Minibinder substitutions against a Rhodospirillales ribbon-helix-helix domain-containing protein

Target sequence: MSADLSSDRLRKNITIGERRTSVSLERQVWDGLIDICRREEFSVDDLCTDIEKFRRESSMSSSLRVFLLTYFRLTAEYVEGELNRKSPAGIGAGLGQPPQQPFPSLYDKAMEKFAADQRRYAKG

Starting minibinder: SEEEEEEEELLRRLVEVLRELYGDYAADIAEIMFQEALDGDDPELFRELLDQLMEDPRFMARFRARQ

Structure prediction before any mutation:
């Protein structure tokens, strides 16, 4: 049976700064948010606090979706860029040495882009 | 209607390219954002996403190749 991405939202309580509130997001969005938090060793509350700090006119739910998408796009672009850089005539020490560390944290870069986009398009 | 079917087909193709390039979470989130924009919630955010994708040569190359 086909998946229906539009039907169910899950409400969860979060703490933003010192305030308690609730956020409703689709299960797929919650899963991605939690996955990012585990990768970055960041709490959901801390991430939402940063989003609240920079969001302008977008709802918290919409802002979280935009941030998650930005993060996953940056992650994929970083991985592709590293594969292309290491594939040709071998620049640096990549040849014969397997990557032992994951790509660098992209949380700060994603948050910077989110904040810049919020300032630029805060008319919605 | 035929217009609705064409829009759904275009969205499905867009989501397929996003999934190939950026993975399952990104594709699912983008589809959700599109539905929110159709409902009138924060349509500027989806418009901005589309503008960024259309300016991205990696995305556009894959999107055109599927057509």
């Amino acid at each position: 049976m086909s998946a229906d991405l539009s039907s169910d939202r899950l409400r969860k309580n979060i703490t933003i700064g010192e305030r308690r509130t609730s956020v409703s997001l689709e299960r797929q969005v919650w899963d991605g948010l939690i996955d990012i938090c585990r990768r970055e060793e960041f709490s959901v509350d801390d991430l939402c606090t940063d989003i609240e700090k920079f969001r302008r006119e977008s709802s918290m739910s919409s802002s979280l979706r935009v941030f998650l998408l930005t993060y996953f796009r940056l992650t994929a672009e970083y991985v592709e860029g590293e594969l292309n850089r290491k594939s040709p005539a071998g620049i640096g020490a990549g040849l014969g040495q397997p990557p032992q560390q994951p790509f660098p944290s992209l949380y700060d870069k994603a948050m910077e882009k989110f904040a810049a986009d919020q300032r630029r398009y805060a008319k919605g | 209607s035929e217009e609705e079917e064409e829009e759904e087909e275009l969205l499905r193709r867009l989501v397929e390219v996003l999934r190939e390039l950026y993975g399952d979470y990104a594709a699912d989130i983008a589809e959700i954002m599109f539905q929110e924009a159709l409902d009138g919630d924060d349509p500027e955010l989806f418009r901005e996403l589309l503008d960024q994708l259309m300016e991205d040569p990696r995305f556009m190359a894959r999107f055109r190749a599927r057509q």

The site was mostly helical, with the target's hydrophobic Val66, Leu68, Leu69 and Phe72 bordered by Arg65, Arg73 and the polar Ser58 and Ser62. The binder met it mainly through helix 2, helix 3 and the loop between them. All structures and binding effects here were predicted, not measured.

Each candidate was compared with the parent, the best design up to that point, and its substitutions were kept only if it became the new parent. Substituted residues belong to the binder, and their contact partners to the target.

1. Phenylalanine went in place of Tyr22, which lay against Arg73 and Ala76 from helix 1, and methionine in place of Glu31, which touched Leu5 from helix 2. The candidate was expected to be a much weaker binder. Phe22 kept its partners, but Met31 held no steady contact, and the binder shifted off the target's Val66. Losing either the hydroxyl or the charge may have unsettled the pose.

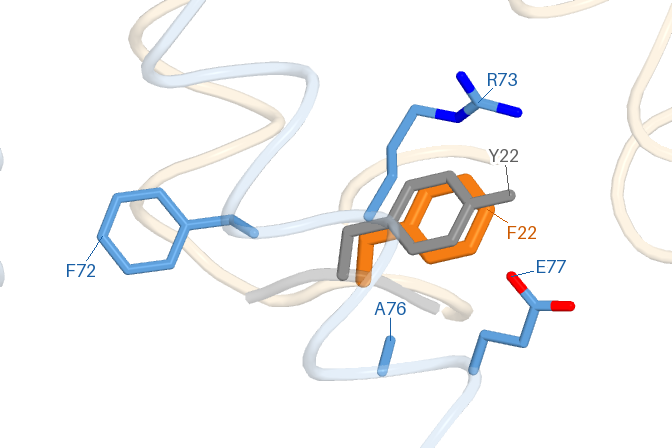
Phenylalanine in place of Tyr22 near the target's Arg73 and Ala76, with the old side chain gray, the new one orange and target residues blue. Throughout, dashed lines are the polar contacts of just the one model drawn; the discussion ignores those that don't recur across predictions.

2. This candidate had glutamate in place of both Asp28 (helix 2, against Leu5 and Gln28) and Leu45 (helix 3, against Ser58, Ser62 and Val66). A much weaker binder was expected, and no reliable pose emerged. Burying a charge beside the target's Val66 was a plausible cost.

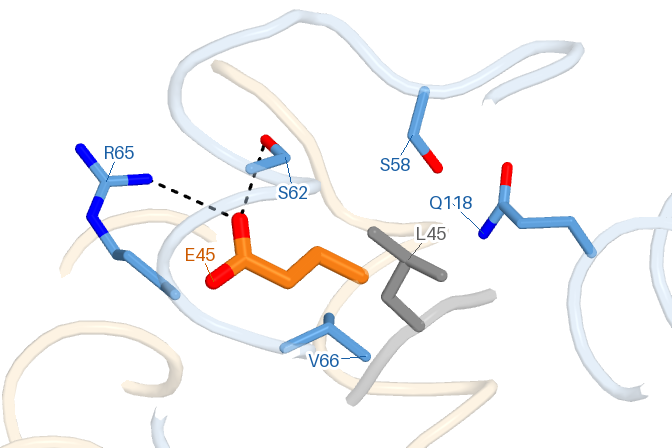
Glutamate in place of Leu45, with the target's Ser58, Ser62 and Val66.

3. Leucine stood in place of Tyr25, whose ring covered Asp31, Gly32, Asp35 and Phe72 from helix 2, and arginine in place of Glu48, which sat by Tyr121 and the like-charged Asp117 in helix 3's contact area. The pair was expected to give a weaker binder. Arg48 gained a salt bridge to Asp117 and a hydrogen bond to Ser58, while Leu25 touched Gln28, Leu68 and Phe72. Lost ring coverage may have outweighed the better charge pairing.

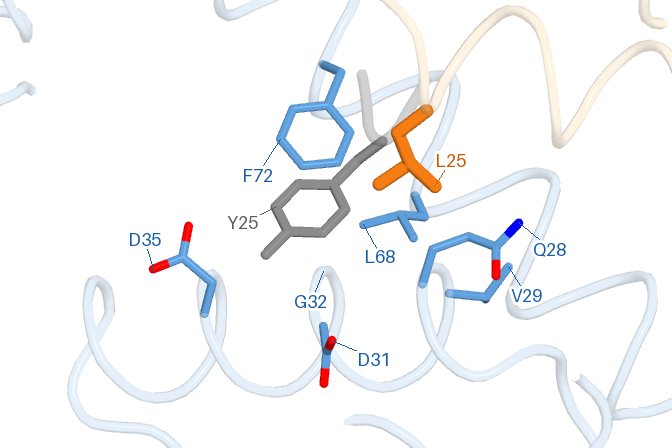
Leucine in place of Tyr25, with the target's Asp31, Gly32, Asp35 and Phe72.

4. Helix 3 received leucine in place of Glu44, which had no steady partner, and asparagine in place of Leu53, which grazed Arg73. This was expected to be a much weaker binder and could not be placed reliably. The sparse original contacts did not explain it; Leu53 may have supported the binder's own fold.

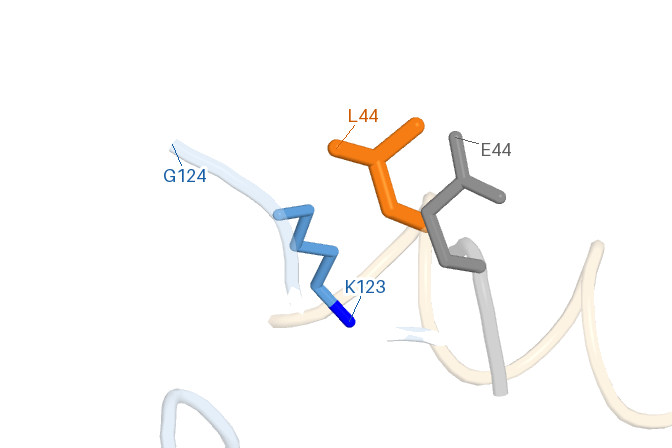
Leucine in place of Glu44, with the target's Lys123 and Gly124.

5. Histidine went in place of Glu36 in helix 2, which paired with Arg9 and touched Arg65 but lay near the negative Glu26. Asparagine went in place of Arg58 in helix 4, the salt-bridge partner of Glu80. The candidate was expected to be a stronger binder and became the parent. His36 hydrogen-bonded to Arg9, Glu26 and Arg65, while Asn58 only brushed Glu80. A neutral ring that donates and accepts hydrogen bonds probably suited these mixed charges, though neither substitution was tested alone.

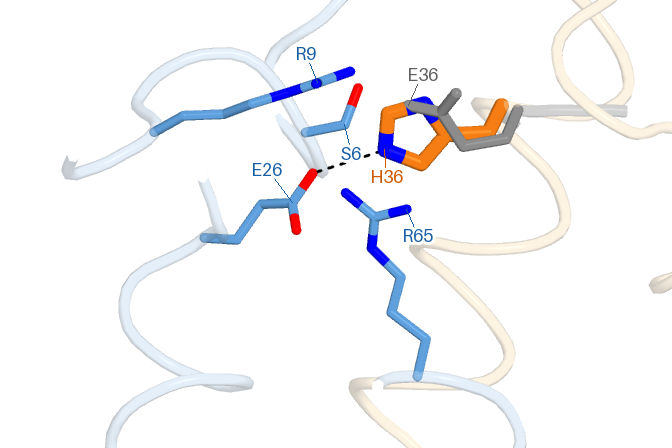
Histidine in place of Glu36, with the target's Arg9, Glu26 and Arg65.

6. The substitutions were glutamate in place of Arg12, a helix 1 residue without steady target contact, and threonine in place of Ile29, set against Arg65, Leu68 and Phe72 in the middle of helix 2. Expected to be a stronger binder, this candidate became the parent. Thr29 met Val29, Arg65, Leu68 and Leu69, and the binder's Ala30 and Met33 reached Leu69 as Leu49 drew back. The smaller side chain may have let helix 2 settle closer, although Glu12 could have helped indirectly.

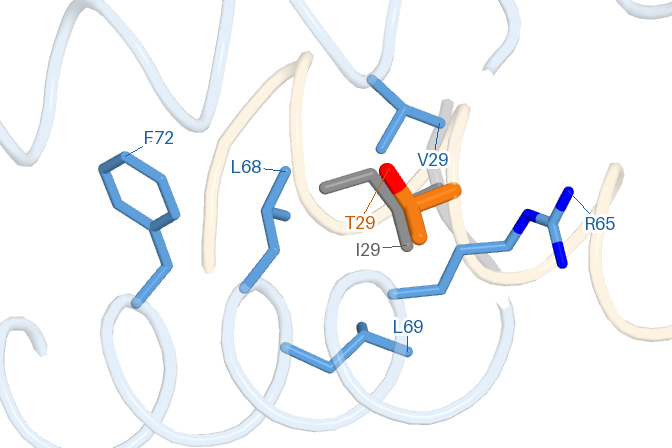
Threonine in place of Ile29, with the target's Val29, Arg65, Leu68 and Leu69.

7. Helix 2 took serine in place of Ala26, which skimmed Leu68, Leu69 and Phe72, and leucine in place of Met33, which rested on Arg65 and Leu69. The result was expected to be a much weaker binder. Leu33 kept those partners and Ser26 pressed on Phe72, but the pose moved, pulling the binder's Tyr25 off Asp31, Gly32 and Asp35. A hydroxyl may have fitted poorly in such hydrophobic surroundings.

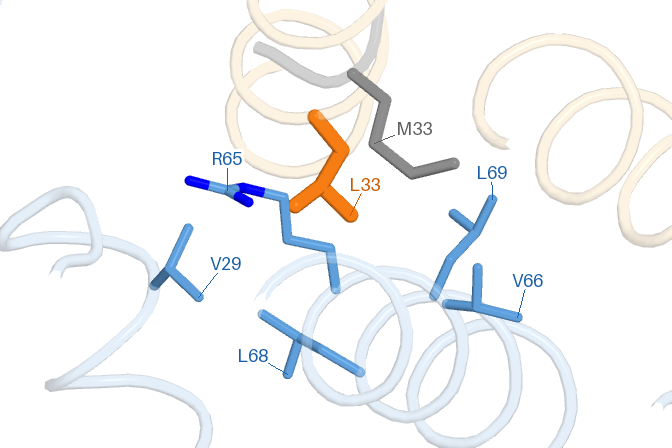
Leucine in place of Met33, with the target's Arg65 and Leu69.

8. Leucine went in place of both Met33, on Arg65 and Leu69, and Glu44, which now touched Tyr121. A weaker binder was expected. Leu33 added Val29 and Leu44 only grazed Ser58. The pose shifted, and the binder's Tyr25 again lost Asp31 and Gly32. As in candidate 7, branched leucine may have seated helix 2 differently from flexible methionine.

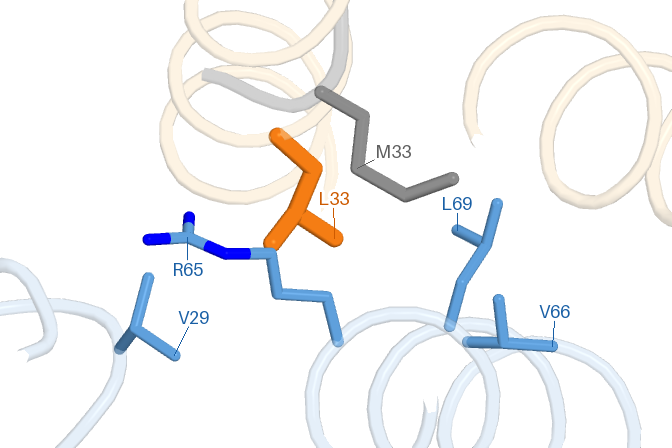
Leucine in place of Met33, with the target's Val29, Arg65 and Leu69.

9. Isoleucine returned in place of Thr29, which touched Val29, Arg65, Leu68 and Leu69. Glutamine went in place of Glu48, which lay near Asp117 and formed a salt bridge with Arg120. The candidate was expected to be about as strong a binder as the parent, which stayed. Ile29 touched Arg65 and Leu68, Gln48 lay on Tyr121, and the binder's Ala30 and Met33 left Leu69. Relief of repulsion from Asp117 may have offset the lost contacts, or neither change mattered much.

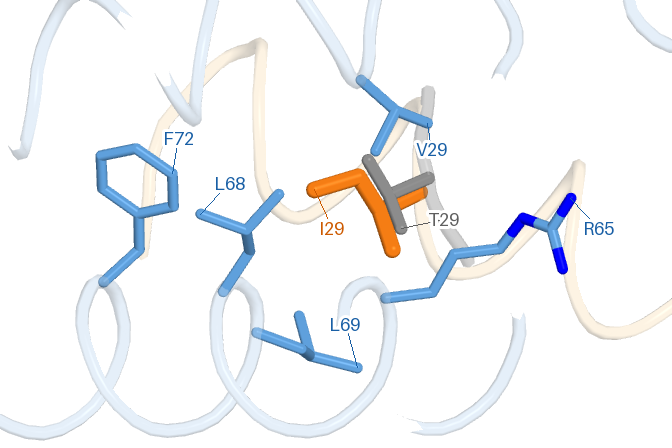
Isoleucine in place of Thr29, with the target's Arg65, Leu68 and Leu69.

10. Serine in place of Ala26, at the edge of Leu68, Leu69 and Phe72, was combined with leucine in place of Glu44, beside Tyr121. This candidate was expected to be a much weaker binder. Ser26 still skimmed the same patch, and Leu44 had no steady partner. Both candidates carrying Ser26 fared worse than candidate 8, which suggested that the serine was especially costly.

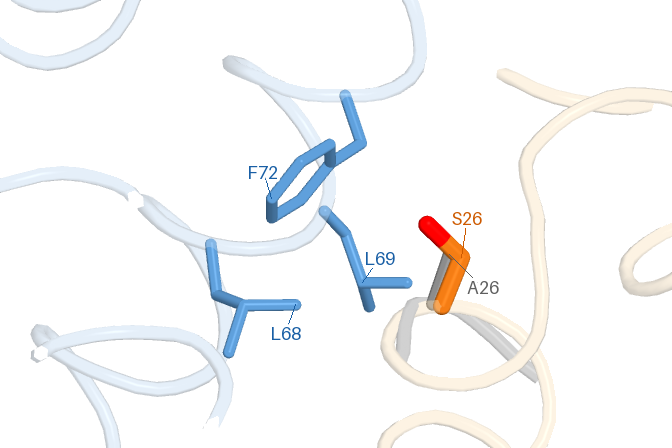
Serine in place of Ala26, with the target's Leu68, Leu69 and Phe72.

11. Arginine went in place of Tyr22, on Arg73 and Ala76, and isoleucine in place of Leu45, on Ser62, Val66 and Tyr121. The expectation was a much weaker binder, with no dependable pose. Arg22 might have been repelled by the target's Arg73, and isoleucine's branching near the backbone might have disturbed helix 3.

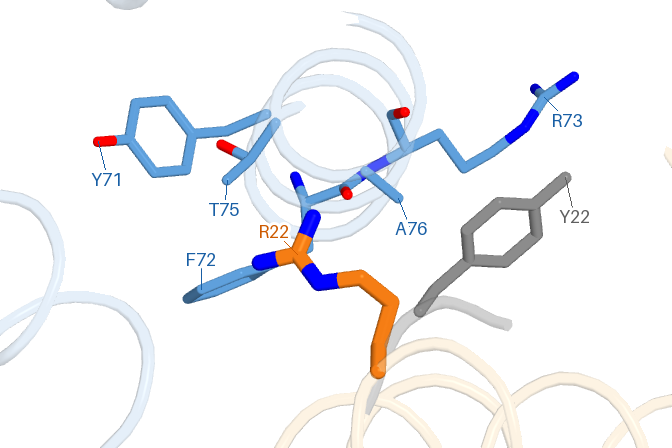
Arginine in place of Tyr22, overlaid on the parent's pose, with the target's Arg73 and Ala76.

12. This candidate carried alanine in place of Glu44, next to Tyr121, and methionine in place of Leu53, just within reach of Arg73. It was expected to be a much weaker binder. Ala44 made no steady contact, and Met53 brushed Leu69 and Arg73. The pose shifted, taking the binder's Thr29 and Ala30 off Leu69. Altered packing within the binder was a possible cause.

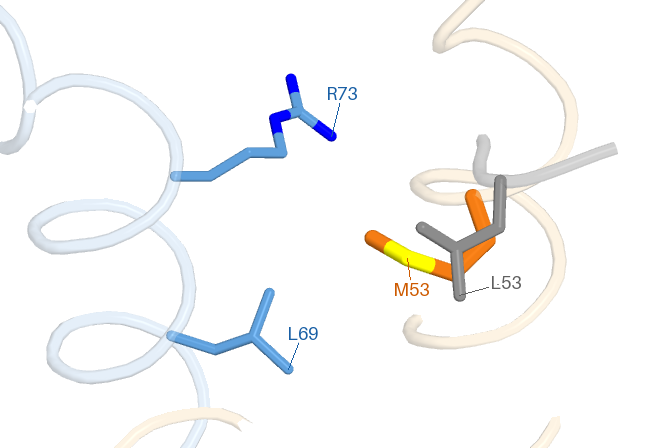
Methionine in place of Leu53, with the target's Leu69 and Arg73.

13. Tyrosine stood in place of Asp42, the loop residue that touched Ser58 and hydrogen-bonded to Ser59 and Ser62, and alanine in place of Leu53, which grazed Arg73. A much weaker binder was expected, and its placement was uncertain. A bulky ring probably could not reproduce the compact carboxylate's hydrogen bonds, and Ala53 may have loosened the fold.

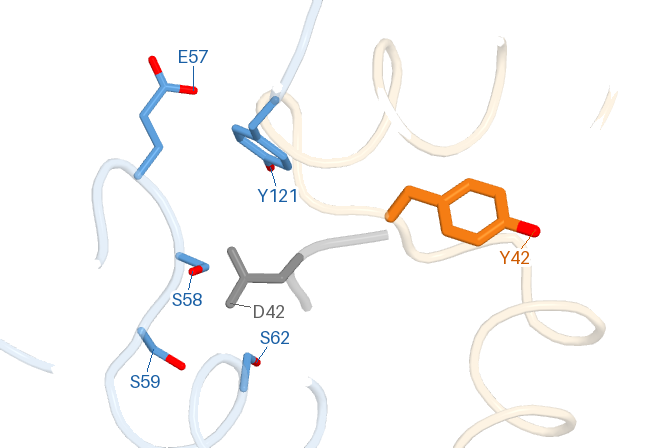
Tyrosine in place of Asp42, overlaid on the parent's pose, with the target's Ser58, Ser59 and Ser62.

14. Serine went in place of Tyr25, which spanned Asp31, Gly32, Asp35 and Phe72, and lysine in place of Leu45, against Ser62, Val66 and Tyr121. The candidate was expected to be a much weaker binder and found no convincing pose. Serine was probably too small to cover that surface, and lysine brought charge to a hydrophobic contact.

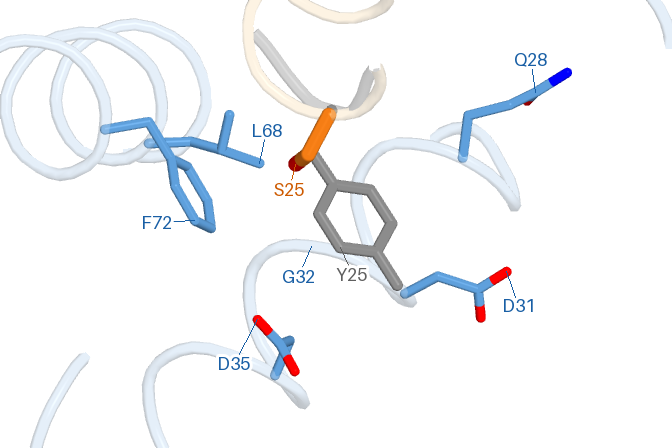
Serine in place of Tyr25, overlaid on the parent's pose, with the target's Asp31, Gly32, Asp35 and Phe72.

15. Alanine went in place of Gln52, which hydrogen-bonded from helix 3 to Arg73 and Asp117, and phenylalanine in place of Asn58, which brushed Glu80. Together they were expected to make a much weaker binder, and no trustworthy pose resulted. Losing an amide that bridged opposite charges was a likely contributor.

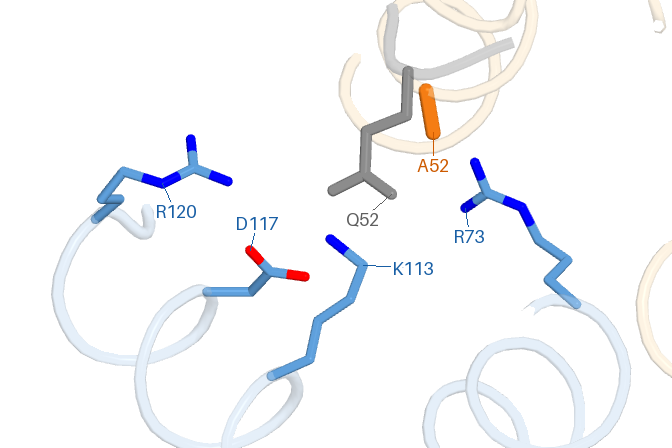
Alanine in place of Gln52, overlaid on the parent's pose, with the target's Arg73 and Asp117.

16. The candidate had methionine in place of Asp42, among Ser58, Ser59 and Ser62, and arginine in place of Leu49, which lightly met Leu69 and Arg73 from helix 3. It was expected to be a much weaker binder, without a settled pose. Methionine probably forfeited the hydrogen bonds to the serines, and Arg49 may have been repelled by Arg73.

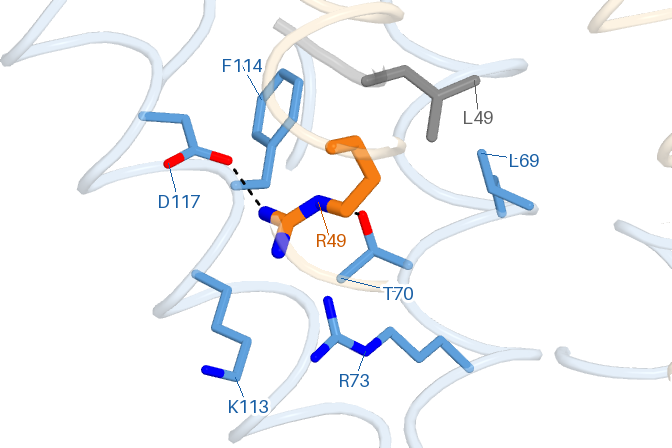
Arginine in place of Leu49, with the target's Leu69 and Arg73.

17. Glutamine went in place of His36, now hydrogen-bonded to Glu26 and Arg65, and arginine returned in place of Asn58, near Glu80. A weaker binder was expected. Arg58 regained its salt bridge, but Gln36 merely rested on Glu26, and the pose shifted. With candidate 5, this suggested that histidine's hydrogen bonds were worth more than that bridge.

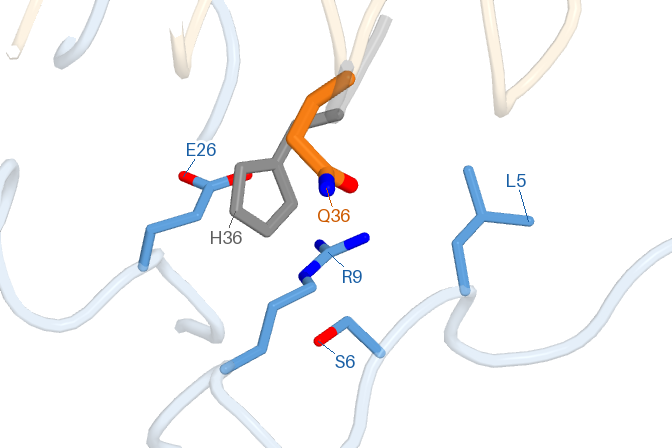
Glutamine in place of His36, with the old binder overlaid on the new pose and the target's Arg9 and Glu26.

The best design overall was candidate 6, with Glu12, Thr29, His36 and Asn58 carried forward. It had a confidently predicted interface and was expected to be a much stronger binder than the starting design.

Final minibinder: SEEEEEEEELLERLVEVLRELYGDYAADTAEIMFQHALDGDDPELFRELLDQLMEDPNFMARFRARQ

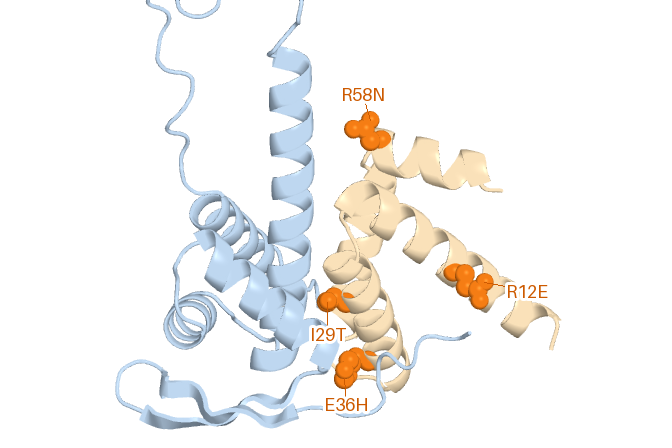
The final complex, with the target pale blue, the binder pale orange and side chains that differ from the start as orange spheres.

Because substitutions came in pairs, preferences at single positions remained inferences. The predictions favored binders with tyrosine at 22 against the target's Arg73 and Ala76, and at 25 across its Gly32 and Phe72. The hydrophobic patch around the target's Leu69 suited a small nonpolar Ala26, a flexible Met33 and threonine at 29, where isoleucine was also tolerated alongside Gln48. The binder's Leu45 covered Val66 and Tyr121. Polar sites favored matched hydrogen bonding: His36 between Glu26 and Arg65, Asp42 at Ser59 and Ser62, and Gln52 between Arg73 and Asp117.

The predictions argued against charges at binder positions 45 and 49, arginine at 22, a smaller side chain at 25, serine at 26 and bulky residues at 42. They also favored keeping Glu44 and Leu53, despite their modest contact with the target.